Scientist: The target is a Sel1 repeat protein from Eubacterium cellulosolvens.

Target sequence: MQARLNFFDQLKSQGVKVEVPKSEKFDLIDKAARGDVEAAFLLAEGYAKGTRDCEKSPEKARKWAGYAAKRGNEDAQRLLLSLGKGKSHRGR

Starting minibinder: DIEEEINIQIEMLEVMLEMLMKLAKKHKISKKAKRKLKRVKKSFKKILKIFKKKGDSPEYIREIFEMMREFMRLAKEFLLLINKEEQQ

All structures and binding outcomes here are computed predictions, not measurements.

Is the E4D+E11D+M12E mutant predicted to lose affinity for the target?

Colleague: Yes, predicted affinity falls, so the starting design stays. The binder's Glu11 hydrogen-bonds to the target's Tyr47 and Trp64, and the shorter Asp loses both bonds. Asp4 keeps a salt bridge to the target's Lys70 but lets go of Arg71 and Tyr67. Glu12 gains a bridge to the target's Arg4, apparently too little to compensate.

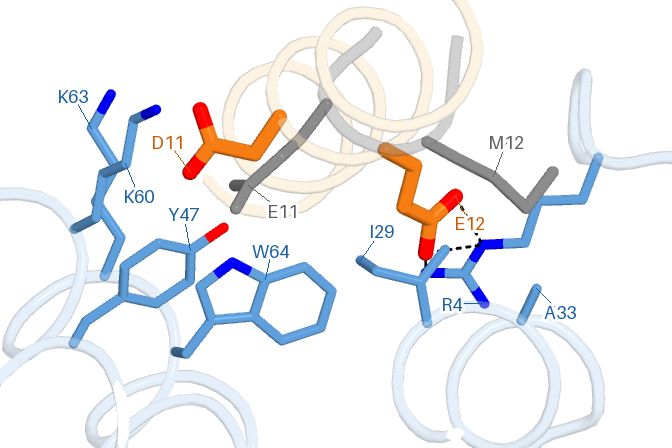
E11D and M12E near the target's Arg4, Tyr47 and Trp64, with old side chains gray, new ones orange and target residues blue. Dashes in these pictures mark polar contacts in a single prediction; the text goes by what most predictions agree on, which may be fewer bonds.

Scientist: Does E11D+M16L+M19Y raise, lower or preserve predicted binding?

Colleague: It roughly preserves predicted binding, and we keep the starting design. Asp11 bonds to the target's Trp64 but not Tyr47, and Leu16 trades the target's Phe7 and Phe26 for Leu11. The binder shifts, and its Tyr19 hydrogen-bonds to the backbone of the target's Glu19. Gains and losses may cancel.

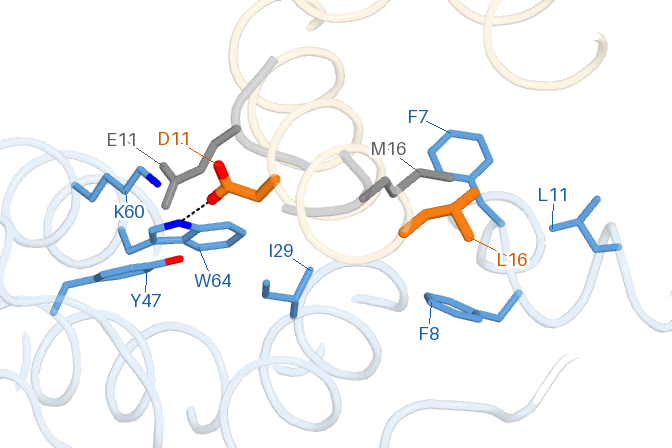
E11D and M16L beside the target's Phe7, Phe8, Leu11, Tyr47 and Trp64.

Scientist: How does E4D+M19Y+N83D affect affinity?

Colleague: Predicted affinity increases, making this the best design so far. The binder shifts again. In the first helix, Tyr19 lies against the target's Phe8 and Val18 and bonds to the Glu19 backbone, which methionine's side chain cannot do. Asp4 retains the contacts of Glu4, while Asp83 gives up backbone hydrogen bonds and rests against the target's Lys17. Keeping the binder's Glu11 may let the tyrosine pay off, though no substitution is isolated.

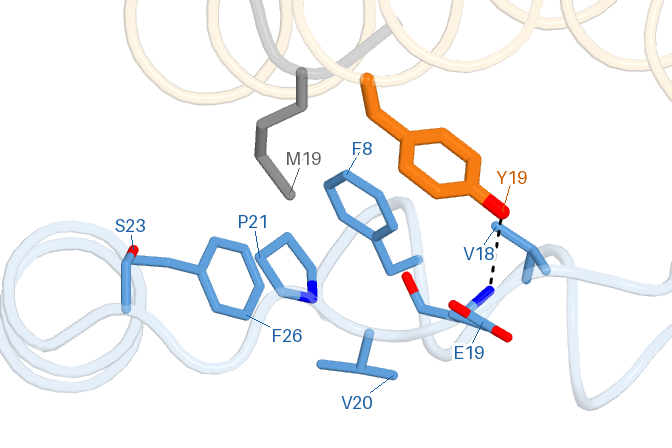
M19Y beside the target's Phe8, Val18 and Glu19.

Scientist: Does E18Q+L79F+D83G lose affinity against that new design?

Colleague: Yes, the predicted loss is large. In the third helix, Leu79 touched the target's Val16, whereas Phe reaches Phe7, Leu11 and Val18. The binder's Gln9, Met12 and Leu13 lose hold of that Phe7, suggesting the ring disturbs the fit. Gly83 abandons the target's Lys17 and may weaken the helix. Position 18 remains marginal.

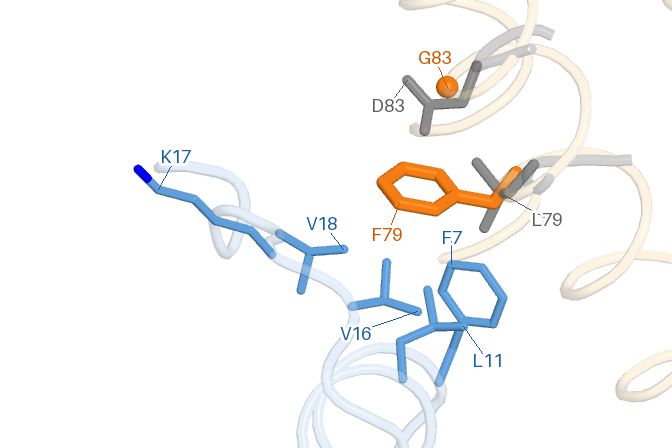
L79F and D83G near the target's Phe7, Val16 and Lys17.

Scientist: Would E11D+M16L+L79A+D83E raise, lower or preserve binding?

Colleague: It lowers predicted binding sharply. Asp11 loses the target's Tyr47 and Ile29, Leu16 loses Phe7, and Ala79 only grazes Val16. The binder's Lys76 also leaves the target's Leu11, Gln14 and Val16. Glu83 adds a bond to the target's Lys17 backbone, but smaller side chains elsewhere probably loosen both helices.

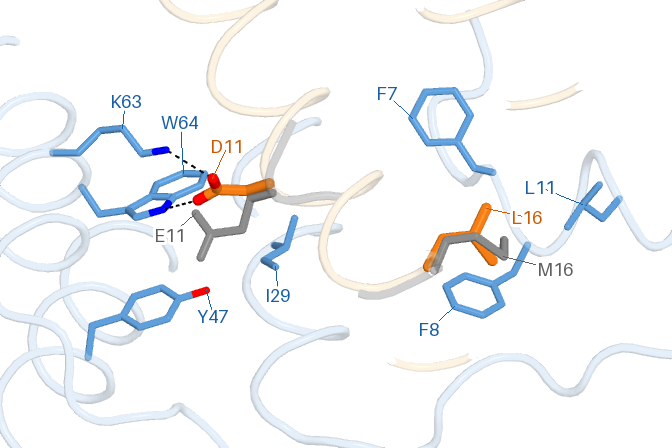
E11D and M16L with the target's Phe7, Leu11, Tyr47 and Trp64.

Scientist: What is the effect of M12L+M72W+D83A?

Colleague: Predicted affinity decreases greatly. Leu12 keeps the target's Phe26 and Ile29 but loses Asn6 and Phe7. Bulky Trp72 exchanges the target's Leu11 for Arg4, and Ala83 leaves Lys17. The binder's unchanged Glu11 also loses close contact with the target's Ile29 and Tyr47, so the disturbance seems to spread.

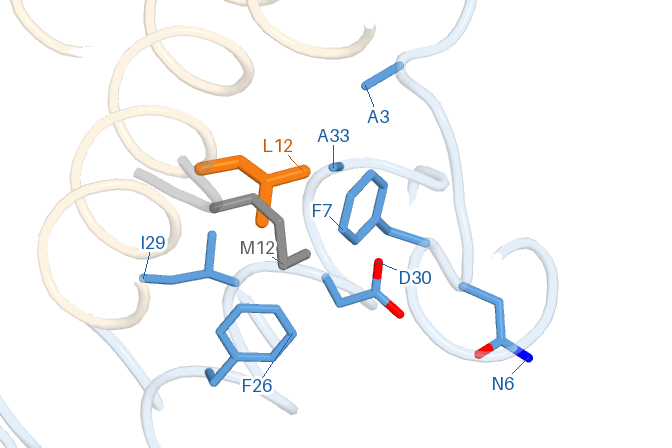
M12L near the target's Asn6, Phe7, Phe26 and Ile29.

Scientist: Does E11K+V15M+K76L+L80M lose affinity?

Colleague: Yes, predicted affinity drops steeply, and no reliable binding arrangement emerges. Lys11 puts a positive charge where Glu paired with the target's Lys60, and Leu76 cannot make lysine's hydrogen bond to the target's Gln14. Met15 adds bulk where Val met the target's Phe8 and Phe26, while position 80 was peripheral. These are only possible causes.

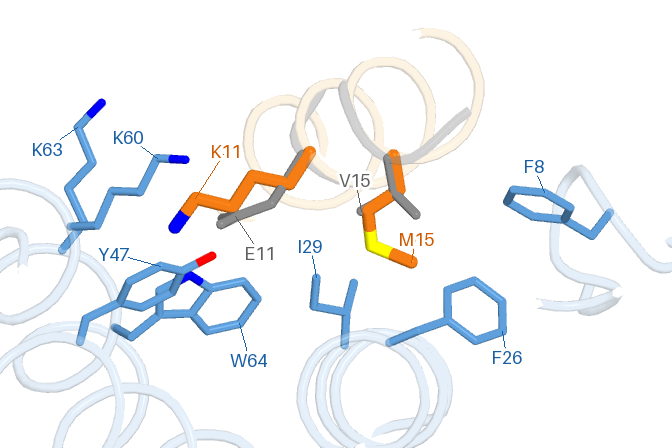
E11K and V15M, laid onto the earlier design's pose, near the target's Phe8, Phe26 and Lys60.

Scientist: Does D4V+E14A+M72V raise, lower or preserve binding?

Colleague: It lowers predicted binding by a wide margin. Val4 still touches the target's Tyr67 but cannot pair with Lys70 or Arg71, and Ala14 gives up the bridge to Lys60. Val72 keeps methionine's partners. Removing acids from this basic surface is a likely cause, and the binder's Glu11 also loses its bond to the target's Trp64.

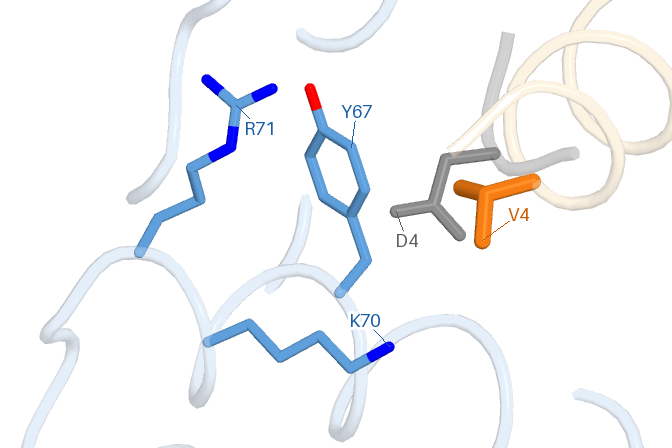
D4V beside the target's Tyr67, Lys70 and Arg71.

Scientist: How does D4E+L13I+M16L+D83Q affect affinity?

Colleague: Predicted affinity decreases. Glu4 and Ile13 keep their predecessors' contacts, and Gln83 adds a bond to the target's Lys17 backbone. However, Leu16 loses the target's Phe7, and the binder's Glu11 loses its bridge to Lys60. Those modest changes only partly explain the result.

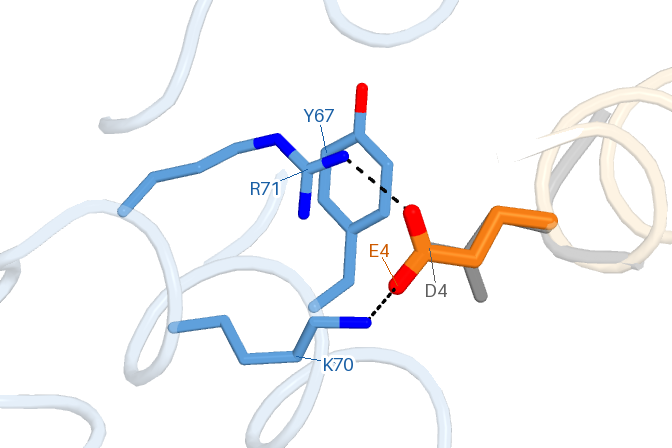
D4E beside the target's Tyr67, Lys70 and Arg71.

Scientist: Does D1N+M16V+M72Q lose affinity?

Colleague: Yes, affinity is predicted to fall. Neutral Asn1 forfeits the salt bridge to the target's Lys70. The shorter Val16 and polar Gln72 both lose the target's Leu11, and the binder's Gln9, Met12 and Leu13 come away from Phe7. Long, flexible methionines seem to fill this hydrophobic patch better.

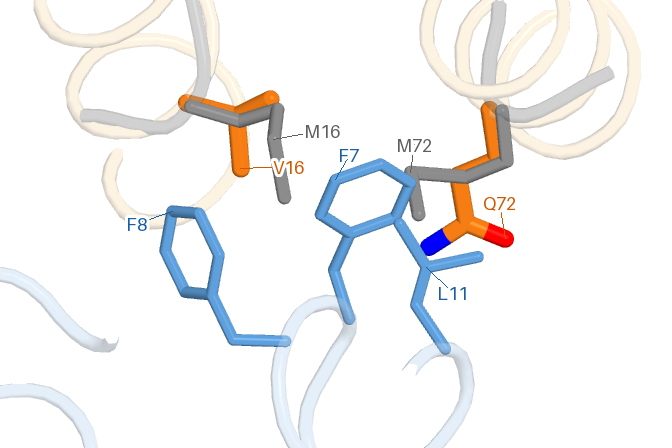
M16V and M72Q against the target's Phe7, Phe8 and Leu11.

Scientist: Would E18Q+L79Y+D83E raise, lower or preserve binding?

Colleague: It lowers predicted binding considerably. Tyr79 adds the target's Phe7 and Leu11 to leucine's Val16 contact and bonds to the Lys17 backbone. Yet the binder's Gln9 and Met12 lose Phe7, as they did with Phe79, so a ring here may displace other contacts. Glu83 only brushes the target's Lys17, and Gln18 has no lasting partner.

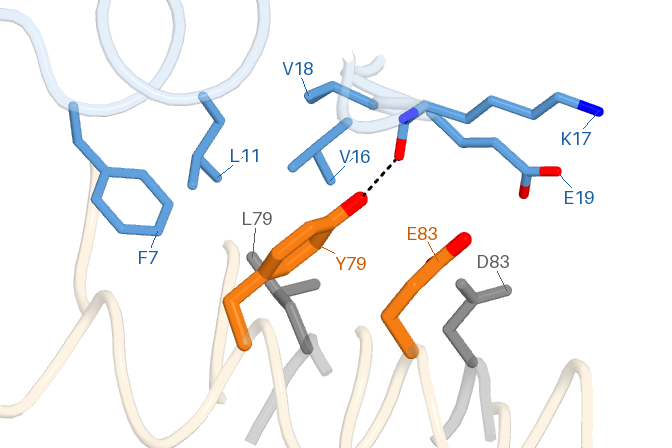
L79Y and D83E near the target's Phe7, Leu11, Val16 and Lys17.

Scientist: What does E11Q+M12W+K76I do to affinity?

Colleague: Predicted affinity decreases severely, and the binder has no trustworthy placement. Gln11 lacks the charge to pair with the target's Lys60, Trp12 may crowd methionine's space between Phe7 and Ile29, and Ile76 cannot hydrogen-bond to Gln14. Their shares cannot be separated.

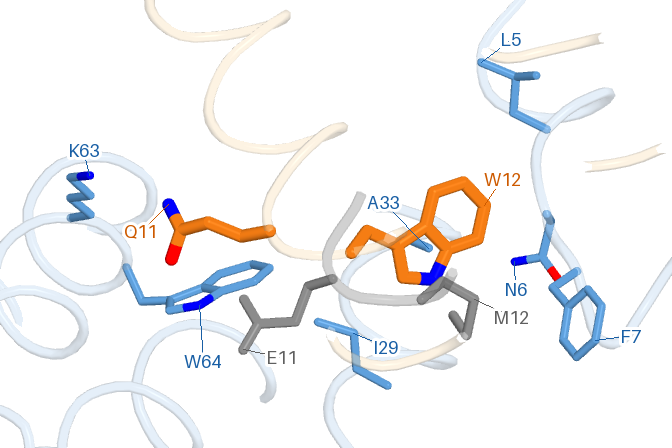
M12W and E11Q near the target's Phe7, Ile29 and Trp64.

Scientist: Does D4H+L13Y+Y19N+L80V lose affinity?

Colleague: Yes, the predicted loss is large, and the complex is too uncertain to read contacts from. His4 removes the acid facing the target's Lys70 and Arg71, and Asn19 removes the ring that covered Phe8 and Val18. Either could matter, as could the larger Tyr13 beside the target's Phe7. Leu80 had little contact to lose.

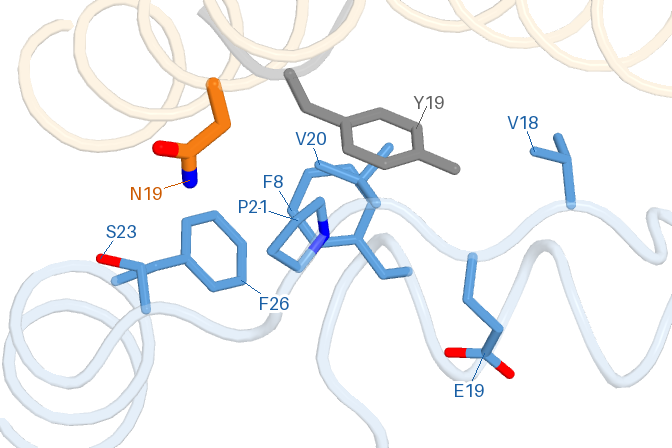
Y19N near the target's Phe8, Val18 and Glu19.

Scientist: Does D4N+E11R+E18Y raise, lower or preserve binding?

Colleague: It lowers predicted binding drastically, again without a dependable pose. Asn4 neutralizes one acid, and Arg11 reverses another near the target's Lys60, probably turning attraction into repulsion. Tyr18 replaces a residue that only skimmed the target's Lys25.

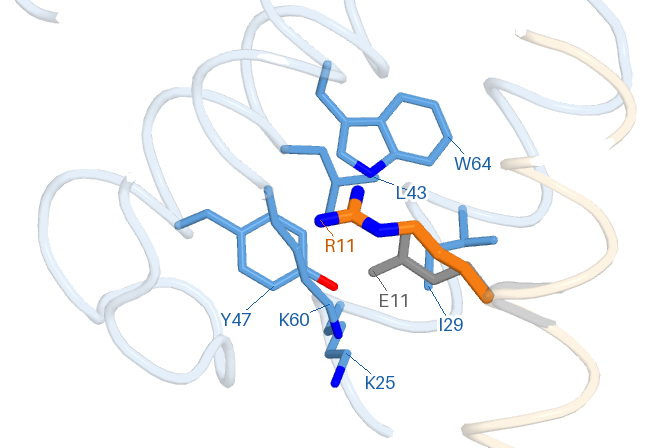
E11R, laid onto the earlier design's pose, near the target's Tyr47, Lys60 and Trp64.

Scientist: How does M12E+E14D+F51D+I61V affect affinity?

Colleague: Predicted affinity increases, and this becomes the best design so far. Glu12 gives up methionine's contacts with the target's Phe26 and Ile29, but pairs with Arg4 and bonds to the Phe7 backbone. Asp14 keeps the bridge to the target's Lys60. These acids are tolerated near the target's Asp30 and Glu55, respectively. Asp51, in the second helix, just reaches the target's Lys63, and Val61 stays off the interface. M12E also appeared in the first mutant, so its benefit may depend on context, such as an intact binder Glu11.

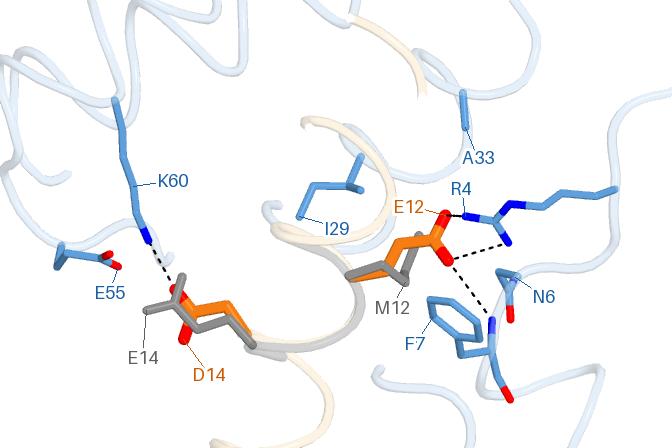
M12E and E14D with the target's Arg4, Phe7, Glu55 and Lys60.

Scientist: Does D4T+E5S+M16V+M72E lose affinity against that design?

Colleague: Yes, predicted affinity falls a long way. Thr4 loses the bridges to the target's Lys70 and Arg71, and Ser5 loses the one to Arg4. Glu72 picks up that arginine, but both it and Val16 lose the target's Leu11. The new charge pair apparently cannot replace so much.

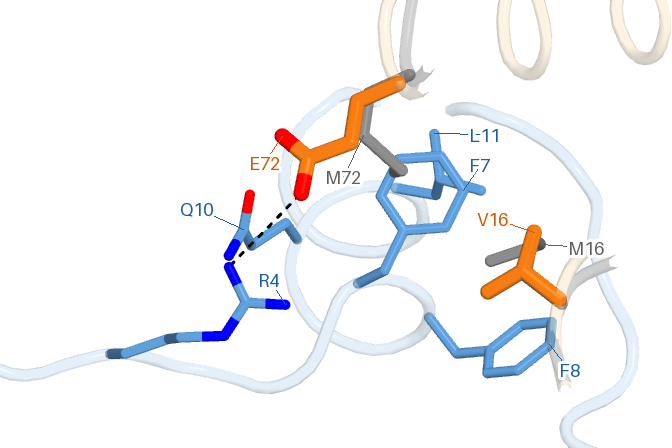
M16V and M72E near the target's Arg4, Phe7 and Leu11.

Scientist: Would N7L+M68I+I82V raise, lower or preserve binding?

Colleague: It raises predicted binding, so these substitutions are kept. Asn7 touched only the target's Lys63, whereas Leu also lies against Trp64 and Tyr67, whose rings suit a nonpolar partner. Ile68 newly reaches the target's Phe7, and the binder's Asp51 now forms a salt bridge with Lys63. Val82 makes no lasting contact. Added hydrophobic contact plausibly helps, though nothing is isolated.

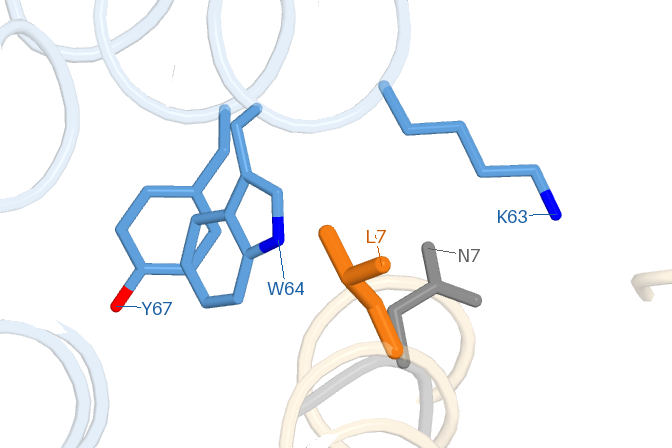
N7L against the target's Lys63, Trp64 and Tyr67.

Scientist: Which design is best overall, and what does this target want?

Colleague: That last mutant, which is predicted to bind far better than the start. It carries E4D+M19Y+N83D, then M12E+E14D+F51D+I61V, then N7L+M68I+I82V.

Final sequence: DIEDEILIQIEELDVMLEYLMKLAKKHKISKKAKRKLKRVKKSFKKILKIDKKKGDSPEYVREIFEMIREFMRLAKEFLLLVDKEEQQ

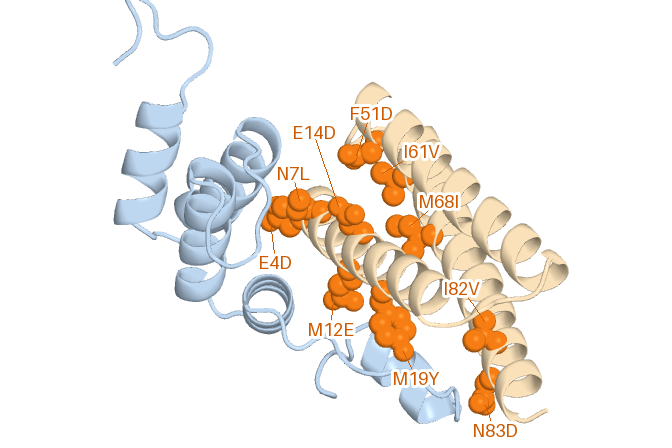
The final complex, with the target pale blue, the binder pale orange and side chains that differ from the start as orange spheres.

The predictions favor acids facing the target's basic residues: binder positions 1 and 4 toward Lys70, with 4 also reaching Arg71, 5 and 12 toward Arg4, 14 toward Lys60, and 51 toward Lys63. Position 11 appears best as glutamate, long enough to bond to the target's Tyr47 and Trp64 while pairing with Lys60.

They also favor well-fitted nonpolar side chains. The binder's Leu7 covers the target's Trp64 and Tyr67, while its Val15, Met16, Ile68 and Met72 line the patch around the target's Phe7, Phe8 and Leu11. Along the target's stretch from Gln14 to Glu19, the binder's Tyr19 and Lys76 supply hydrogen bonds, with Leu79 and Asp83 alongside.

Since substitutions always came in groups, the cautions are inferences. The predictions argue against removing the acid at binder position 4, neutralizing or reversing Glu11, replacing Met16 or Met72, making position 76 nonpolar, or putting an aromatic ring or alanine at 79.